A lysine on one of the target's helices reached into the starting nanobody, forming a salt bridge with an aspartate and a hydrogen bond with a tyrosine. The target was a DNA-binding response regulator of the AraC family from Kordia, possibly just one domain of it. All structures and binding changes here came from computer prediction, with nothing measured at the bench.

Target sequence: MKLFKKEKEEPKIKTLEISEDIILSIMDKLSEFERKQGFLKQVTLHSLAKKLGTNPKYLSKIINIHYEKNFSSYINDLRIQYLLRELKQDDSLKTQTVKAIGKKIGFGNTESFTKTFKKHTGINPSQYLNSLKE

Starting nanobody: QVQLQESGGGLVQAGGSLRLSCAVSGSIASRFYFDWYRQAPGKQRELVASLINRTRTNYADSVKGRFTITRDNAKNTVYLQMNSLKPEDTAVYYCHATRADPADDNALIEYWGQGTQVTVSS

This is the structural model for those sequences.
């Protein structure tokens, strides 16, 4: 009786008018950027687009279509995911200040770090770090 | 304030050529990324050509090998050379410019020209 699901709307990728070869090239370079943890450094839409051999318009569109995020969310989500993995493996991070951790993973300010961390985990970074000191 | 003015449109026979120009006013035209779009009656506006960077361009499949986008920084002008024109190329052609928002490095500002009509007769 309750098995009826709403039909999922397919992604509407009508506005990305770039040749498939260019899209795949940029996606490959984004994958390499992630693998090399480039998101831990200061990075802007313009600077990353230049590094990847594209422009901010194309990079922004590709990130929006394929990751369903704007550039800032894309980068900050990667930073938080990295931190959560590292907190499981590196005890020295558990004793660092919230400010030091946020800066280490590339956030420009602690407010932005705290907000993004709480969005992912439901609690502030200080609460999370305290819970690990058992 | 940035303004874009297209010119060079008109009526041309199939197989002919036109060169569109987009004159760019304003002091920082060198910081912009330029495209050409077109819109045929009853259709959505579509990308025709892009200057991705100094060495890379993008073209719609329907115009590859026939159209060439170029830029002359000294004249603050972007061009679209259109060769081997077909009736299906009939549209209003728009110059489009994008730049990083100076107030937010992760945002974009877009500018559009008024458009120039290209009509290709059979």
């Amino acid at each position: 009786m309750k098995l009826f699901k709403k039909e999922k709307e397919e992604p509407k990728i009508k506005t990305l008018e770039i040749s498939e070869d260019i899209i795949l090239s940029i996606m490959d370079k984004l994958s390499e950027f992630e693998r090399k943890q480039g998101f831990l450094k200061q990075v802007t839409l313009h600077s990353l687009a230049k590094k990847l051999g594209t422009n901010p318009k194309y990079l922004s569109k590709i990130i929006n279509i394929h990751y369903e995020k704007n550039f800032s969310s894309y980068i900050n989500d990667l930073r938080i995911q990295y931190l959560l993995r590292e907190l499981k493996q590196d005890d020295s991070l558990k004793t660092q200040t919230v400010k030091a951790i946020g800066k280490k993973i590339g956030f420009g300010n602690t407010e932005s770090f705290t907000k993004t961390f709480k969005k992912h985990t439901g609690i502030n970074p200080s609460q999370y770090l305290n819970s690990l000191k058992e | 304030q940035v303004q874009l003015q297209e010119s060079g449109g008109g009526l041309v026979q199939a197989g002919g050529s036109l060169r569109l120009s987009c004159a760019v006013s304003g002091s920082i035209a060198s910081r912009f990324y330029f495209d050409w779009y077109r819109q045929a009656p009853g259709k959505q506006r579509e990308l025709v050509a892009s200057l991705i960077n100094r060495t890379r361009t993008n073209y719609a499949d329907s115009v590859k090998g026939r159209f060439t986008i170029t830029r002359d920084n000294a004249k603050n002008t972007v061009y679209l050379q259109m060769n081997s024109l077909k009736p299906e190329d009939t549209a209003v052609y728009y110059c489009h410019a994008t730049r990083a928002d100076p107030a937010d490095d992760n945002a974009l500002i877009e500018y559009w020209g008024q458009g120039t009509q290209v009509t290709v007769s059979s």

That lysine was Lys57, with residues numbered sequentially along each chain rather than by an antibody scheme. Every mutation was in the nanobody, and each candidate was compared with the parent sequence, the best design up to that point.

The first candidate was N53L+T57I+H96F. In CDR2, Asn53 had hydrogen-bonded to the target's Gly53 backbone and Thr57 had grazed its Ile22, while His96 in CDR3 had rested on its Lys57. The combination was predicted to impair binding severely, and no reliable complex emerged. Leucine cannot make a side-chain hydrogen bond, though any of the mutations could have been responsible.

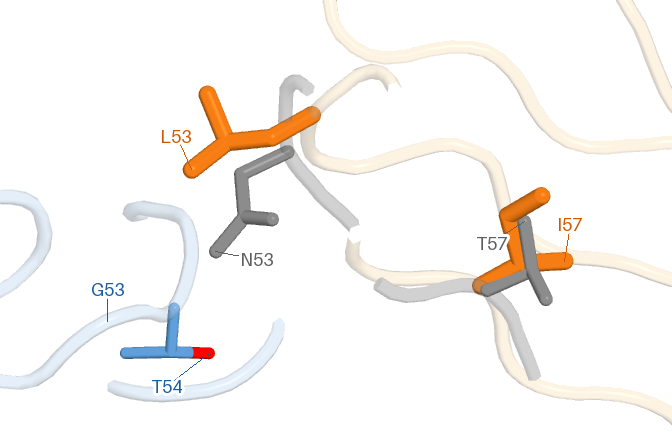
N53L+T57I overlaid on the parent's pose near Gly53 and Thr54, with old side chains gray, new ones orange and target residues blue. In every panel, a dashed line is a polar contact in that particular model; the discussion ignores those that don't recur across predictions.

L108I changed a CDR3 leucine that lay against the target's Leu45, Pro56 and Lys57. The modelled interaction got stronger, and this became the parent sequence. Ile108 kept Pro56 and Lys57 but left Leu45, so added contact at this position did not explain the gain.

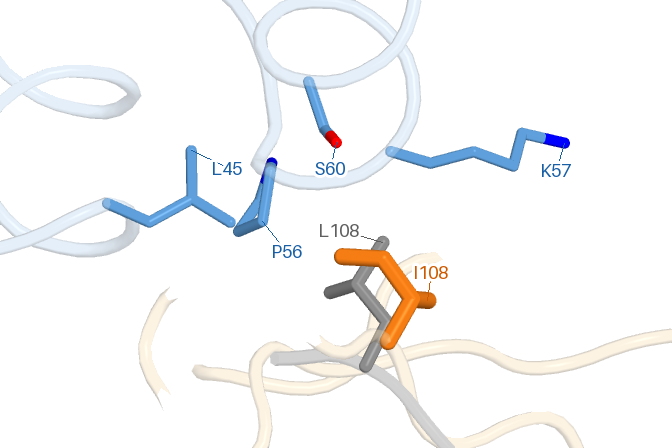
L108I beside the target's Leu45, Pro56, Lys57 and Ser60.

I52W altered a CDR2 residue nestled among the target's Ile22, Thr54 and Tyr58, its backbone hydrogen-bonded to Asn55. Predicted binding fell sharply, leaving no dependable pose. The indole ring was probably too bulky for this niche.

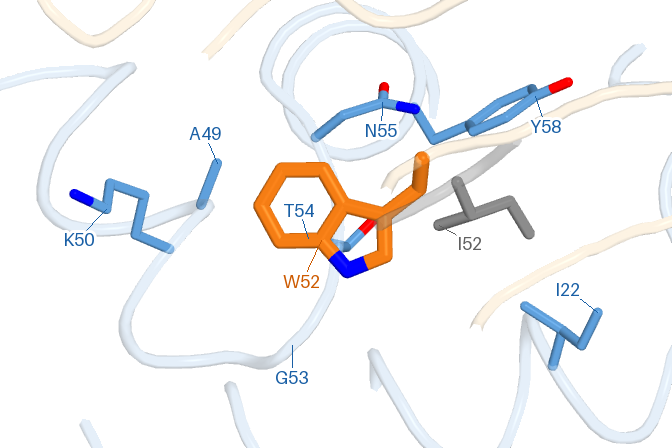
I52W overlaid on the parent's pose, among the target's Ile22, Thr54, Asn55 and Tyr58.

A100Q replaced a CDR3 alanine that touched the target's Pro56. The modelled interaction became much weaker. Gln100 met the target's His46 instead, and the nanobody shifted: its Asp105 lost a hydrogen bond to the target's Leu45 backbone, and its Arg31 approached the like-charged Lys50. The original pose seemingly had little room for a long side chain here.

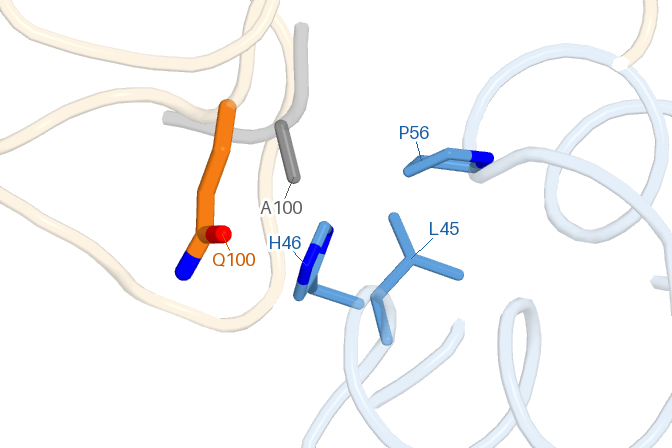
A100Q with the target's Leu45, His46 and Pro56.

I52L returned to the isoleucine between the target's Ile22, Thr54 and Tyr58. It was predicted to diminish binding drastically, with no convincing complex. Leucine matches isoleucine in size but branches one carbon farther out, which suggested that shape mattered as well as bulk.

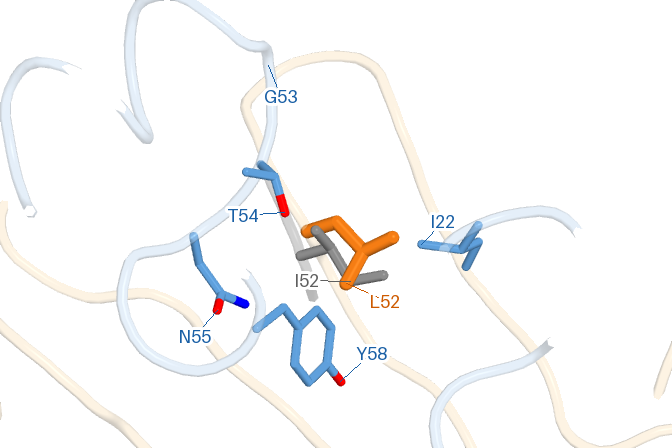
I52L near the target's Ile22, Thr54, Asn55 and Tyr58.

Next came N53V+D105T+I108R. Asn53 had bonded to the target's Gly53 backbone, Asp105 had touched Thr44 and Phe71 while bonding to the Leu45 backbone, and Ile108 had leaned on Pro56 and Lys57. The modelled interaction weakened greatly, and the nanobody could not be placed with confidence. Lost hydrogen bonds or an arginine beside the positive Lys57 were plausible, inseparable causes.

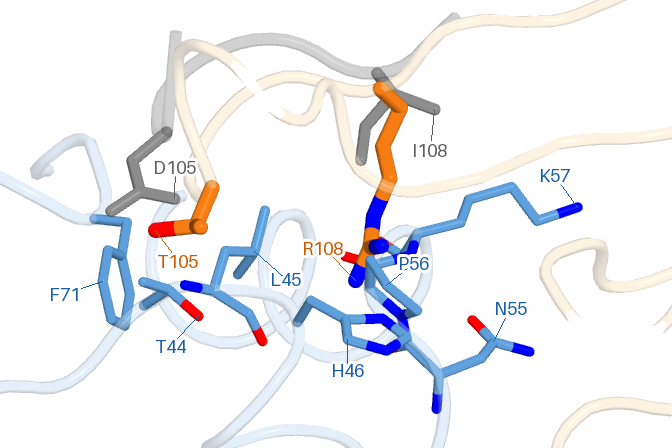
D105T+I108R overlaid on the parent's pose, with the target's Thr44, Leu45, Pro56, Lys57 and Phe71.

N53L+N58W+N106Y exchanged three nanobody asparagines. Asn53 had bonded to the target's Gly53 backbone, Asn58 had touched Ile18 and Ile22 and bonded to the Ser19 backbone, and Asn106 had touched Asn70 and bonded to Phe71 and Ser72. A steep loss of binding was predicted, without a trustworthy pose. Larger, greasier side chains may have suited these polar partners poorly, but none was tested alone.

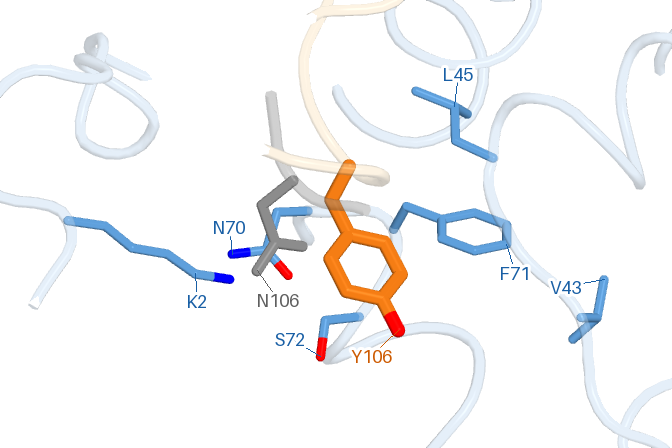
N106Y near the target's Leu45, Asn70, Phe71 and Ser72.

D105Q lengthened and neutralized the CDR3 residue that touched the target's Thr44 and Phe71 and bonded to its Leu45 backbone. This was predicted to impair binding. Gln105 retained only Thr44, and the nanobody's Asn106 took over the Leu45 bond. A short carboxylate probably fitted that backbone better.

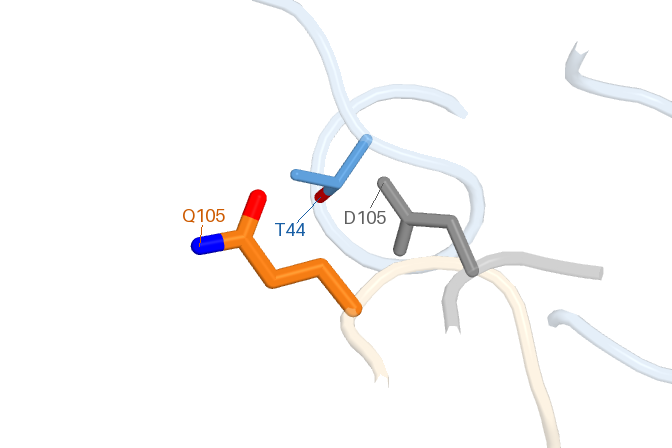
D105Q beside the target's Thr44, with the parent overlaid on the new pose.

T98S removed a methyl group from a CDR3 residue that only brushed the target's Lys57. The mutation was predicted to boost binding and joined L108I in the parent sequence. Ser98 remained marginal to the interface, but the nanobody's Asp105 gained contact with the target's Leu45, perhaps because the loop settled differently.

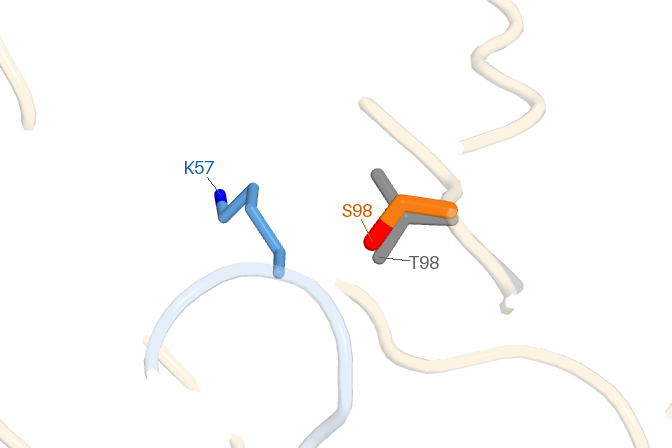
T98S next to the target's Lys57.

I52V trimmed the side chain lodged against the target's Ile22, Thr54 and Tyr58. The modelled interaction got weaker. Val52 kept Tyr58 and the backbone bond to Asn55 but lost Ile22 and Thr54, apparently branching suitably while falling short in reach.

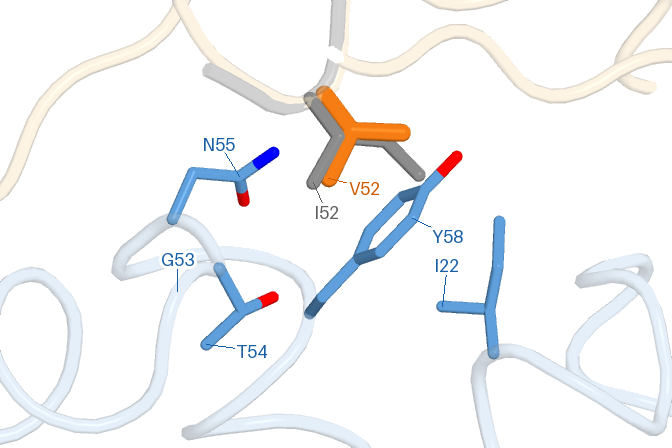
I52V among the target's Ile22, Thr54, Asn55 and Tyr58.

In F32Y+R54D+N106D, Phe32 of CDR1 and Arg54 of CDR2 had no consistent target partners, while Asn106 had touched the target's Asn70 and bonded to Ser72. The set was predicted to improve binding, and all three mutations were carried forward. Tyr32 and Asp54 made no lasting contacts either, but Asp106 hydrogen-bonded to Asn70, Ser72 and the backbone of Phe71 and Ser72. The framework's Gln44 and Arg45 also met the target's Pro11, Lys12 and Lys14, while its Leu47 left the target's Glu17. A carboxylate suits such hydrogen-bond donors, and added negative charge may suit this lysine-rich target, but no single mutation could be credited.

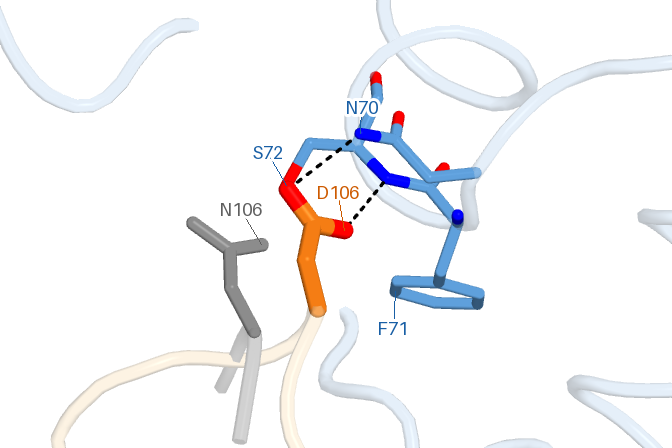
N106D with the target's Asn70, Phe71 and Ser72, the parent overlaid on the new pose.

L51I+I52F+D106G involved Leu51, which skimmed the target's Asn55, Ile52 in its niche by Ile22 and Tyr58, and Asp106 with its bonds around Ser72. Binding was predicted to suffer heavily, and no credible pose was found. Phenylalanine may have crowded the niche, and glycine has no side chain to bond with, though their effects could not be separated.

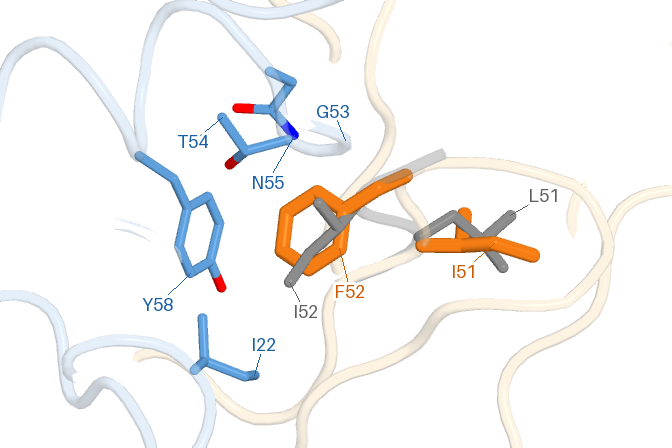
L51I+I52F overlaid on the parent's pose near the target's Ile22, Thr54, Asn55 and Tyr58.

D105Y put a ring where aspartate had contacted the target's Thr44, Leu45 and Phe71. The modelled interaction was far weaker. Tyr105 only skirted Leu45, Phe71 and Ser72, the pose moved, and the new framework contacts disappeared. As with glutamine, the bond to the Leu45 backbone was gone, again suggesting a preference for a compact acceptor.

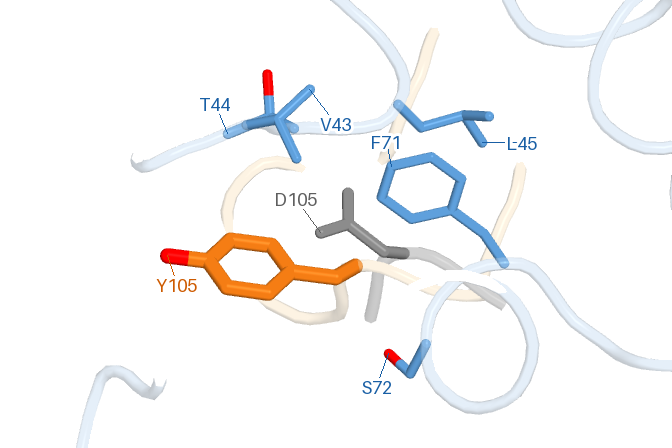
D105Y near the target's Thr44, Leu45, Phe71 and Ser72.

I52M offered an unbranched chain to the niche formed by the target's Ile22, Thr54 and Tyr58. It was predicted to diminish binding. Met52 kept Ile22, Tyr58 and the Asn55 backbone bond but missed Thr54, and the framework let go of the target's Pro11, Lys12 and Lys14. Flexibility may have let it fit without reproducing isoleucine's shape.

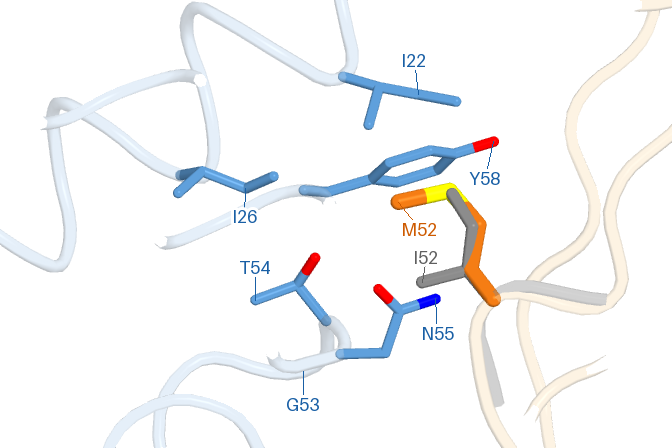
I52M among the target's Ile22, Thr54, Asn55 and Tyr58.

N53Q+S98Y+D106S changed the residues that bonded to the target's Gly53, brushed its Lys57 and bonded around its Ser72, respectively. The modelled interaction weakened markedly. Gln53 bonded to the target's Lys50 backbone instead, Tyr98 gained a bond to Asn55, and Ser106 kept Asn70 and Ser72 but lost Phe71. The framework's hold on Pro11, Lys12 and Lys14 also went, so the new contacts seemingly failed to offset the losses.

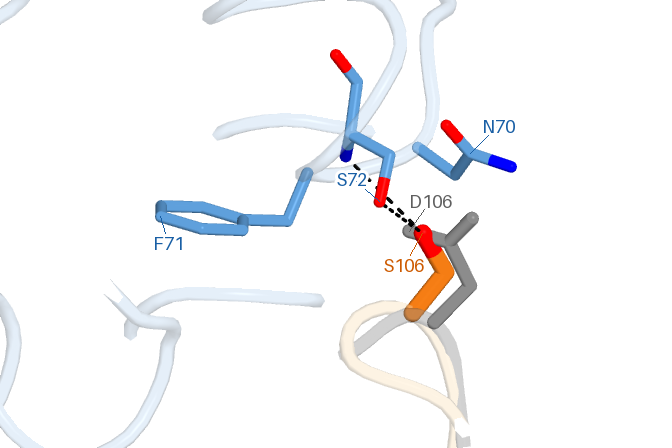
D106S beside the target's Asn70, Phe71 and Ser72.

The best design overall was F32Y+R54D+T98S+N106D+L108I, with a confidently modelled interface and far stronger predicted binding than the start.

Final nanobody: QVQLQESGGGLVQAGGSLRLSCAVSGSIASRYYFDWYRQAPGKQRELVASLINDTRTNYADSVKGRFTITRDNAKNTVYLQMNSLKPEDTAVYYCHASRADPADDDAIIEYWGQGTQVTVSS

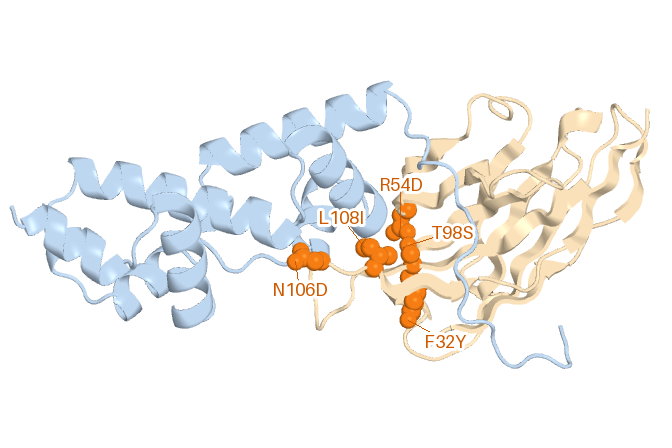
The final complex, with the target pale blue, the nanobody pale orange and side chains that differ from the start as orange spheres.

For this target, the predictions favored isoleucine at nanobody position 52, filling the niche among the target's Ile22, Thr54 and Tyr58. In CDR3 they favored a small residue at 100, serine over threonine at 98, isoleucine over leucine at 108, and aspartate at 105 for the target's Leu45 backbone. Aspartate at 106 suited the target's Asn70 to Ser72 loop, although it was only tested alongside other mutations.

The favored design also kept Asp35 and Tyr37 on the target's Lys57, Asn53 on its Gly53 backbone, and Ser50 and Asn58 on its Tyr58, while framework residues 44 to 47 lined its Pro11 to Leu16 stretch. None of these was varied alone. The predictions argued against reshaping position 52, lengthening 100 or 105, and trading several short hydrogen-bonding side chains for bulky or greasy ones at once.